# Mutations in a minibinder against a Bacillota four-helix bundle protein

The surface that the binder covered on its target, a four-helix bundle protein from Bacillota, was mostly helical. It took in residues near the N-terminus, a middle stretch and a helix toward the C-terminus, and it mixed nonpolar side chains with lysines, an arginine and small polar groups.

Target sequence: MADSKLRDMSTEFAVKVIKVCDSVKGHYSLVNQLERSATLIGANIREAAYAHGKADFIAKLQISLKECYETEYWIELFSKAELLDADTAKELLNLCGTLRRILIASVNTAKTNKNDPTTEN

Starting binder, 92 residues: DEDEEDEDEDEELTPEDLLVVLELSVIAFKEFLKDGSISKKKAKKEMKKQFKKFDKFIKKKEKDPDEDDPDSYRFKFYKELYKFIDEIEAKS

Here is the predicted structure of the unmutated complex.
Amino acid sequence: MADSKLRDMSTEFAVKVIKVCDSVKGHYSLVNQLERSATLIGANIREAAYAHGKADFIAKLQISLKECYETEYWIELFSKAELLDADTAKELLNLCGTLRRILIASVNTAKTNKNDPTTEN
Amino acid sequence: DEDEEDEDEDEELTPEDLLVVLELSVIAFKEFLKDGSISKKKAKKEMKKQFKKFDKFIKKKEKDPDEDDPDSYRFKFYKELYKFIDEIEAKS
Repeated sequence: MADSKLRDMSTEFAVKVIKVCDSVKGHYSLVNQLERSATLIGANIREAAYAHGKADFIAKLQISLKECYETEYWIELFSKAELLDADTAKELLNLCGTLRRILIASVNTAKTNKNDPTTEN
Repeated sequence: DEDEEDEDEDEELTPEDLLVVLELSVIAFKEFLKDGSISKKKAKKEMKKQFKKFDKFIKKKEKDPDEDDPDSYRFKFYKELYKFIDEIEAKS
């Protein structure tokens, strides 16, 4: 099982962000931050697929999730600063939000022993 | 507060998105079973919770009687659930 739809979705999202960032003039340090956070979403999803153990898997997904929140912040900032048109920002926010919600659901599923009464000694 | 007349108000997971969550969960739990992080019983329970969430979601959107159509998202989800259960039972 070498591929997954989440991996594909995050890669396609990262590619879209890279192309959008290429079109933005100026503000290079902020553009670099958006590119970094957007590409780290997919990078950490891929690392989670090769995780060794539950804690490592959850940690990688949580890192990817944090990058989703950062990426959404940058997209919203770029939109409000008129560095990105509203339609493009909406599309990117929709895609990033989908990734974020999938990651949240996956982390919750992976945490199988939360509130287990047999472990509270 | 934005008006919700746009067609791109997809802040909620679609049935296809939930299949992605299921796929990732299968990958995760297979690794967790190999390293002992999860028991077979807990893995089955968590996967059934995924199906229950999906079934509740489908009930909110479906009005017609459910058909056991191989192309339906409910059938696809059910198939993945039982495929996973069969796999972990075979390892015992």

All structures and binding effects described here were predicted by computation, and none was measured at the bench. Each candidate was made from, and compared with, the best design so far, called the reference. The first reference was the starting binder, which had no reliable placement on the target.

Candidate 1. Phenylalanine in place of Leu24 and tyrosine in place of Phe32, both in the binder's first helix, weakened the modelled interaction. Each mutation added bulk, but neither this candidate nor the reference could be placed with confidence, so no contact explained the result. The reference was kept.

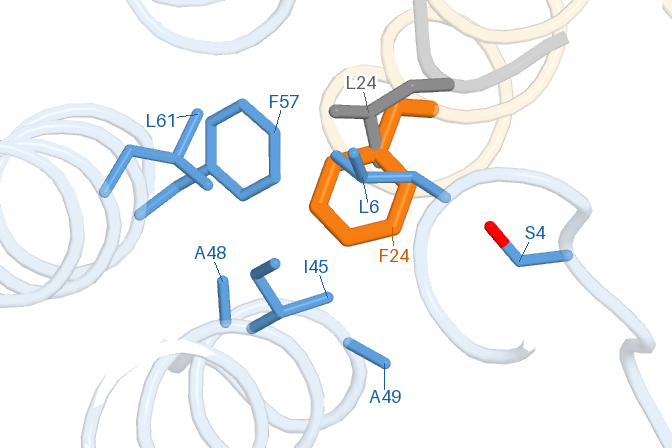
Phenylalanine in place of Leu24, with the old side chain gray, the new one orange, and target residues including Leu6, Phe57 and Leu61 blue. Here and below, any dashes link polar atoms that lie close in one sampled model; the discussion ignores those that don't recur across predictions.

Candidate 2. With tryptophan in place of Glu12 in the binder's N-terminal loop and asparagine in place of Gln50 in its second helix, the modelled interaction got weaker. The binder's position remained uncertain, leaving the cause unknown, and both mutations were dropped.

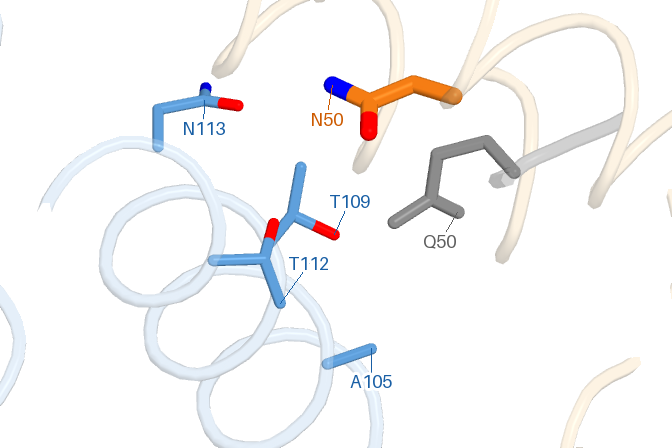
Asparagine in place of Gln50, with target residues Ala105, Thr109, Thr112 and Asn113.

Candidate 3. Glutamate in place of both Asp10 and Leu13 in the loop, plus tyrosine in place of Phe29 in the first helix, gave a weaker modelled interaction. An already acidic loop gained more negative charge, but there was no dependable pose to interpret. The starting binder remained the reference.

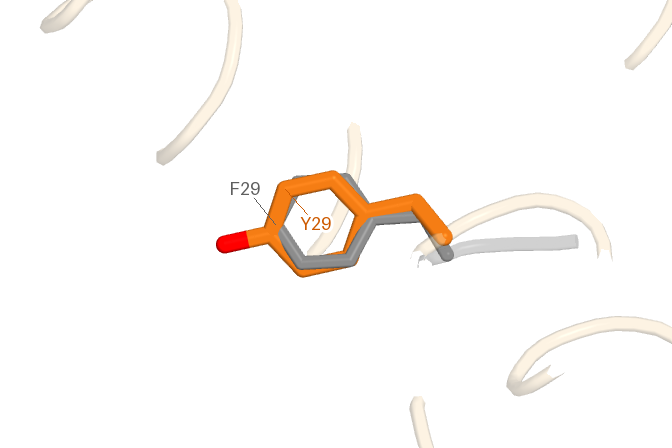
Tyrosine in place of Phe29, with the old binder overlaid on the new pose and no target residue near enough to draw.

Candidate 4. Isoleucine in place of Glu31, in the first helix, made the modelled interaction much stronger. The binder now took a well-defined position, with Ile31 against Ala49, Gly53 and Phe57 of the target. These residues offer no charge to pair with a carboxylate, so a branched hydrocarbon probably suited them far better. This candidate became the reference.

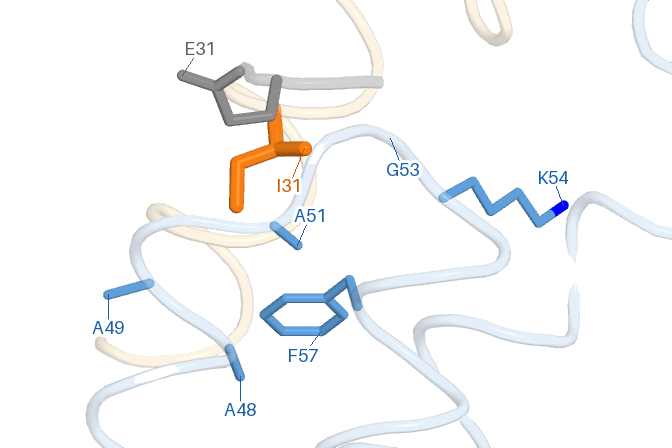
Isoleucine in place of Glu31, with target residues including Ala49, Gly53 and Phe57.

Candidate 5. Proline in place of Glu16, phenylalanine in place of Asp17 and glutamate in place of Gln50 sharply weakened the modelled interaction. In the reference's first helix, Glu16 formed a salt bridge with target Lys5 and Asp17 lay against target Ile102, while Gln50 in the second helix grazed target Thr109. The candidate lost its defined pose altogether. Proline cannot make that salt bridge and can disturb a helix, but no mutation could be blamed individually. None was kept.

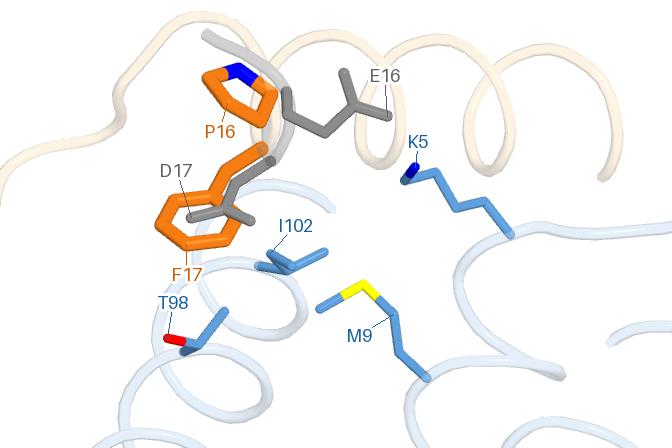
Phenylalanine in place of Asp17 and proline in place of Glu16, with target residues Lys5, Met9, Thr98 and Ile102.

Candidate 6. Glutamine in place of Glu23 and tyrosine in place of Phe32, both in the first helix, left the modelled interaction about the same. Gln23 preserved a hydrogen bond to the backbone of target Lys5. Phe32 had touched the target's Lys54, Phe57 and Ala110, whereas Tyr32 touched Lys54 and hydrogen-bonded to the Ala110 backbone. The pose shifted, and binder Ser37 left target Lys54. The new bond may have offset the lost packing, and the reference stood.

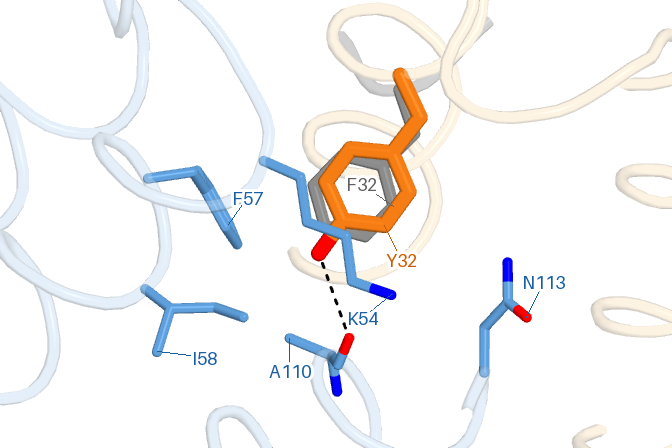
Tyrosine in place of Phe32, with target residues including Lys54, Phe57 and Ala110.

Candidate 7. Three loop mutations, leucine in place of Glu9, glutamate in place of Asp10 and arginine in place of Ser37, made the modelled interaction far weaker. Leu9 and Glu10 found new contacts with target Ile104 and Ala105, respectively. However, Ser37 had rested on target Lys54, and Arg37 only brushed target Lys114. Binder Asp35 also lost its hydrogen bond to the Lys54 backbone. A long, positive side chain may have been unwelcome beside that lysine, though it was not tested alone. The candidate was discarded.

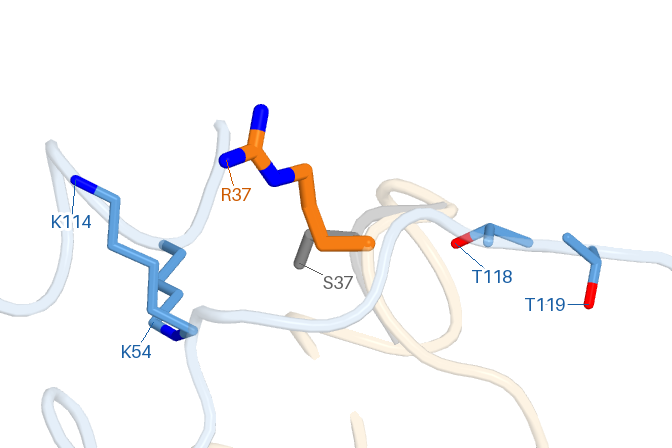
Arginine in place of Ser37, with target residues including Lys54 and Lys114.

Candidate 8. With proline in place of Glu2, methionine in place of Asp6 and valine in place of Glu9, the modelled interaction grew stronger. None of the old loop residues had made a lasting contact, nor did Pro2. Met6 reached the target's Leu65, Ile104 and Val107, and Val9 met its Arg101, Ile104 and Ala105. Binder Glu23 also picked up target Ser4. Covering this largely nonpolar patch was the likely benefit, although the mutations were not separated. All three entered the reference.

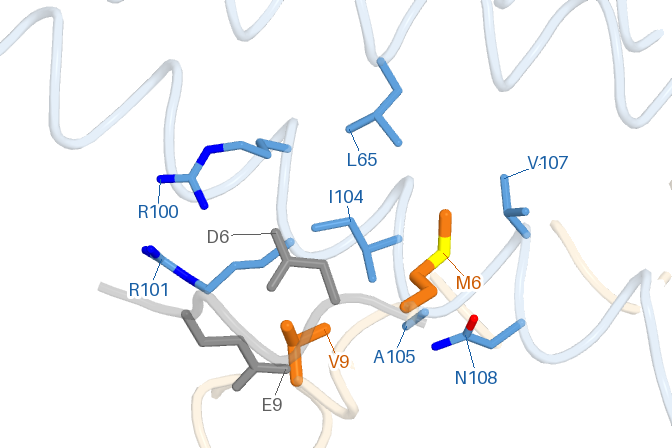
Methionine in place of Asp6 and valine in place of Glu9, with target residues including Leu65, Arg101, Ile104 and Val107.

Candidate 9. Threonine in place of Asp17 weakened the modelled interaction. It still lay against target Ile102, but the pose moved, and the binder's Val9, Glu23 and Phe29 parted from the target's Arg101, Ser4 and Thr109, respectively. The cost seemed to come from this wider rearrangement. Asp17 was retained.

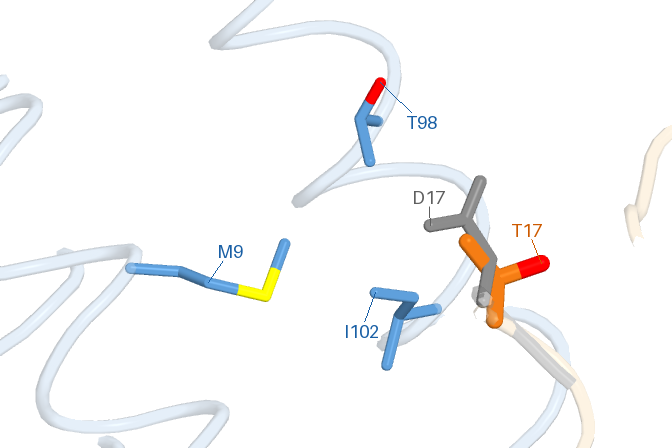
Threonine in place of Asp17, with target residues Met9, Thr98 and Ile102.

Candidate 10. Aspartate in place of Ala28 in the first helix and phenylalanine in place of Lys49 in the second produced a much weaker modelled interaction. Position 49 had no consistent partner either way. Asp28 kept alanine's contact with target Phe57 and added target Ala110, probably forcing a charge into nonpolar surroundings. Binder Phe29 moved from target Thr109 to Asn113, binder Phe32 lost target Phe57, and the hydrogen bond from Asp35 to target Lys54 disappeared. Neither mutation went forward.

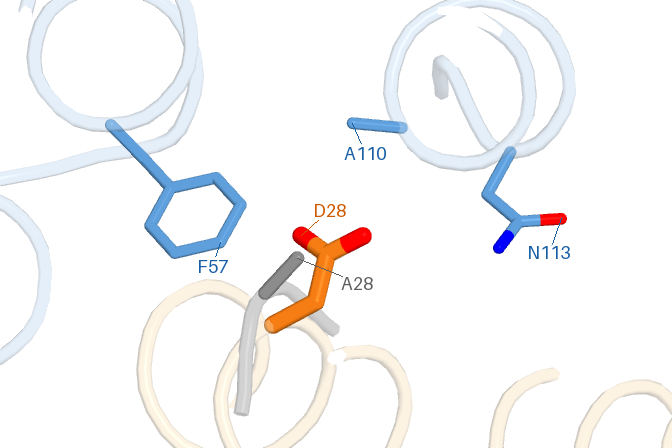
Aspartate in place of Ala28, with target residues Phe57, Ala110 and Asn113.

Candidate 11. In the second helix, arginine in place of both Lys41 and Lys49, with glutamine in place of Glu46, made no appreciable difference to the modelled interaction. Positions 41 and 49 stayed out of regular contact. Gln46 met target Asn113, where Glu46 had skimmed target Thr112. Binder Glu23 and Phe29 let go of target Ser4 and Thr109, suggesting that those contacts were dispensable. The reference was unchanged.

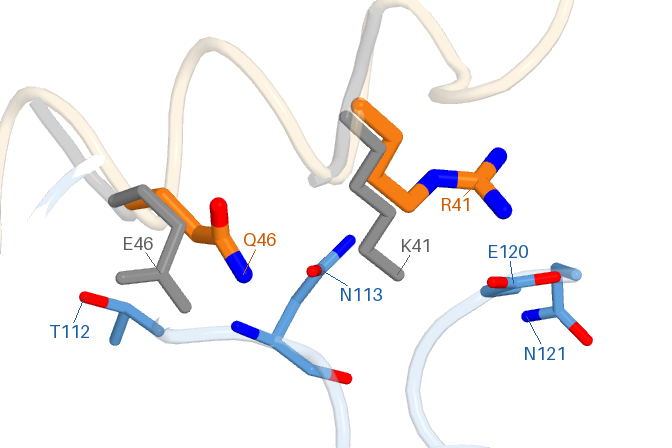
Glutamine in place of Glu46 and arginine in place of Lys41, with target residues Thr112, Asn113, Glu120 and Asn121.

Candidate 12. Isoleucine in place of Phe32 greatly weakened the modelled interaction. Of the ring's target partners, Ile32 kept Lys54 but lost Phe57 and Ala110. Binder Asp35 and Ser37 also released Lys54, and binder Phe29 traded target Thr109 for Asn113. New contacts, from Glu5 to target Asn108 and a salt bridge from Lys42 to target Asp116, did not compensate. Hydrophobicity was apparently insufficient without the reach of an aromatic ring, and Phe32 stayed.

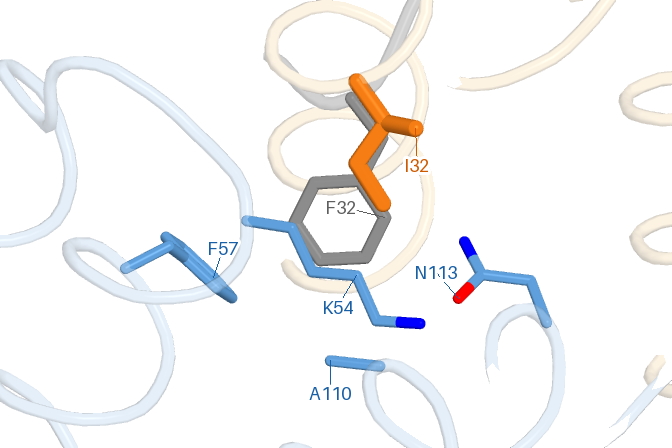
Isoleucine in place of Phe32, with target residues Lys54, Phe57, Ala110 and Asn113.

Candidate 13. With serine in place of Asp3, the modelled interaction was essentially unchanged. Near the tip of the loop, Asp3 had only grazed target Lys111, and serine found no steady partner, so there was probably little to lose. The mutation was not adopted.

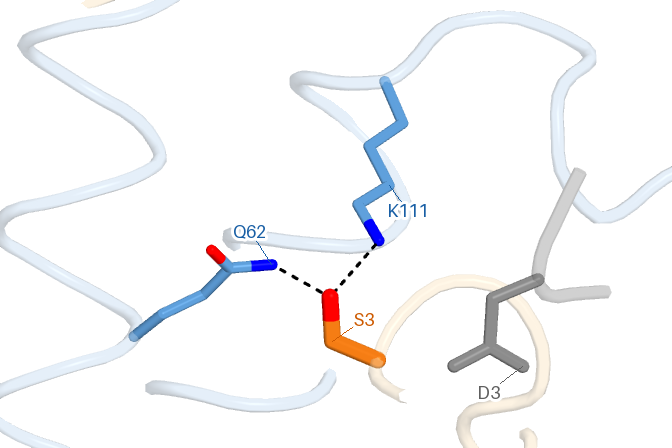
Serine in place of Asp3, with the old binder overlaid on the new pose and target residues Gln62 and Lys111.

Candidate 14. Aspartate in place of Glu12 and serine in place of Val21 left the modelled interaction weaker. Position 12 stayed against target Arg101. In the first helix, Val21 had packed against target Ile102 and Ala105, while Ser21 made only glancing contact with these and Ser106. Binder Asp10 gained target Arg101, but Val9 lost both that residue and target Ile104. Poorer nonpolar packing was a plausible cause, and the reference was kept.

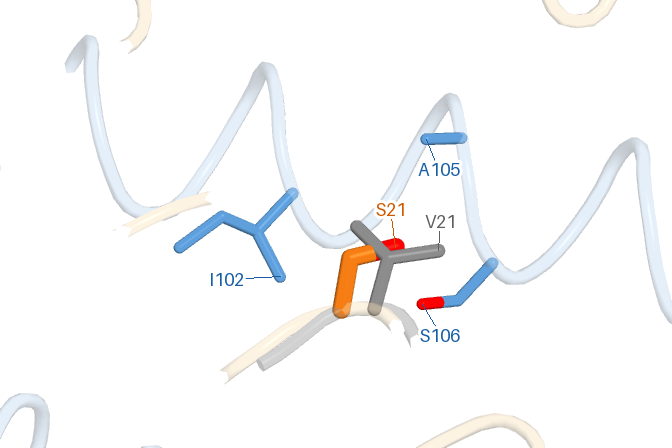
Serine in place of Val21, with target residues Ile102, Ala105 and Ser106.

Candidate 15. Glutamate in place of Asp3, methionine in place of Val21 and glutamate in place of Phe32 made the modelled interaction far weaker. Position 3 lost its light touch on target Lys111, and Met21 kept target Ala105 but not Ile102. Glu32 formed a salt bridge with target Lys54 while giving up Phe57 and Ala110. In the shifted pose, binder Ile27 reached target Phe57, but Met6 left target Ile104 and Val107, and Phe29 left target Thr109. Given candidate 12, losing the ring probably contributed. All three mutations were dropped.

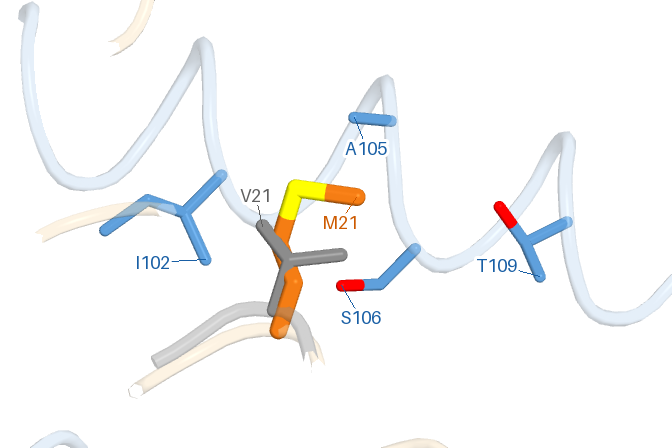
Methionine in place of Val21, with target residues Ile102, Ala105, Ser106 and Thr109.

Candidate 16. Isoleucine in place of Glu23 kept the modelled interaction roughly level. Glutamate had touched target Ser4 and hydrogen-bonded to the Lys5 backbone, whereas isoleucine leaned on target Ala2. This edge of the site seemed to accept either chemistry. The reference retained Glu23.

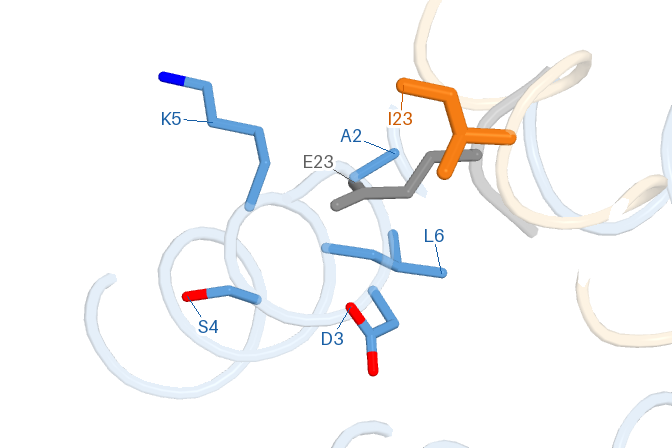
Isoleucine in place of Glu23, with target residues including Ala2, Ser4 and Lys5.

Candidate 17. Threonine in place of Leu24 and glycine in place of Ala28 strengthened the modelled interaction. Leu24 had contacted the target's Leu6, Phe57, Leu61 and Ser106, of which Thr24 kept only Ser106. Gly28 scarcely reached target Phe57, where alanine had packed. These reduced contacts did not explain the gain, although smaller residues may have let the first helix sit more comfortably. Both mutations were carried forward.

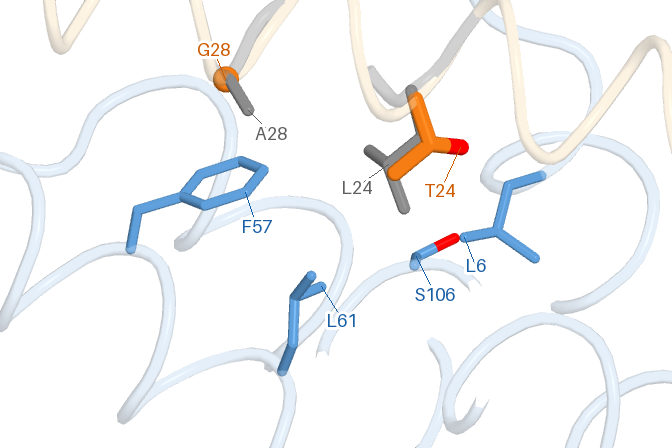
Threonine in place of Leu24 and glycine in place of Ala28, with target residues Leu6, Phe57, Leu61 and Ser106.

Candidate 17 was the best design overall, carrying Pro2, Met6, Val9, Thr24, Gly28 and Ile31. Its interface was confidently predicted, and its modelled interaction was far stronger than the starting binder's.

Final sequence: DPDEEMEDVDEELTPEDLLVVLETSVIGFKIFLKDGSISKKKAKKEMKKQFKKFDKFIKKKEKDPDEDDPDSYRFKFYKELYKFIDEIEAKS

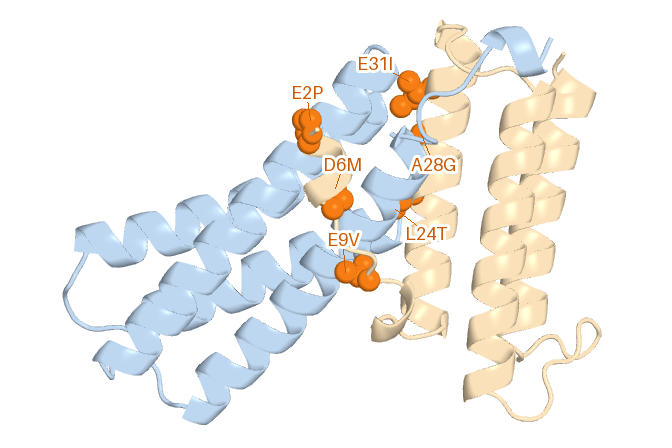
The whole final complex, with the target pale blue, the binder pale orange and the side chains that differ from the start as orange spheres.

Against this target, the predictions favored nonpolar packing on either side of target Phe57: isoleucine at binder position 31 and an aromatic ring at 32, both supported by single mutations. They also favored Met6 and Val9 around target Ile104, and small residues at 24 and 28, although those gains came from combined mutations. Binder Asp17 and Val21 appeared worth keeping beside target Ile102. So did the hydrogen bond from Asp35 to the target's Lys54 backbone, which vanished in several of the largest setbacks. Binder positions 3, 23, 41 and 46 tolerated some change. The predictions argued against glutamate at 31, a nonaromatic residue at 32 and threonine at 17, and, less certainly, against aspartate at 28, arginine at 37 and serine at 21.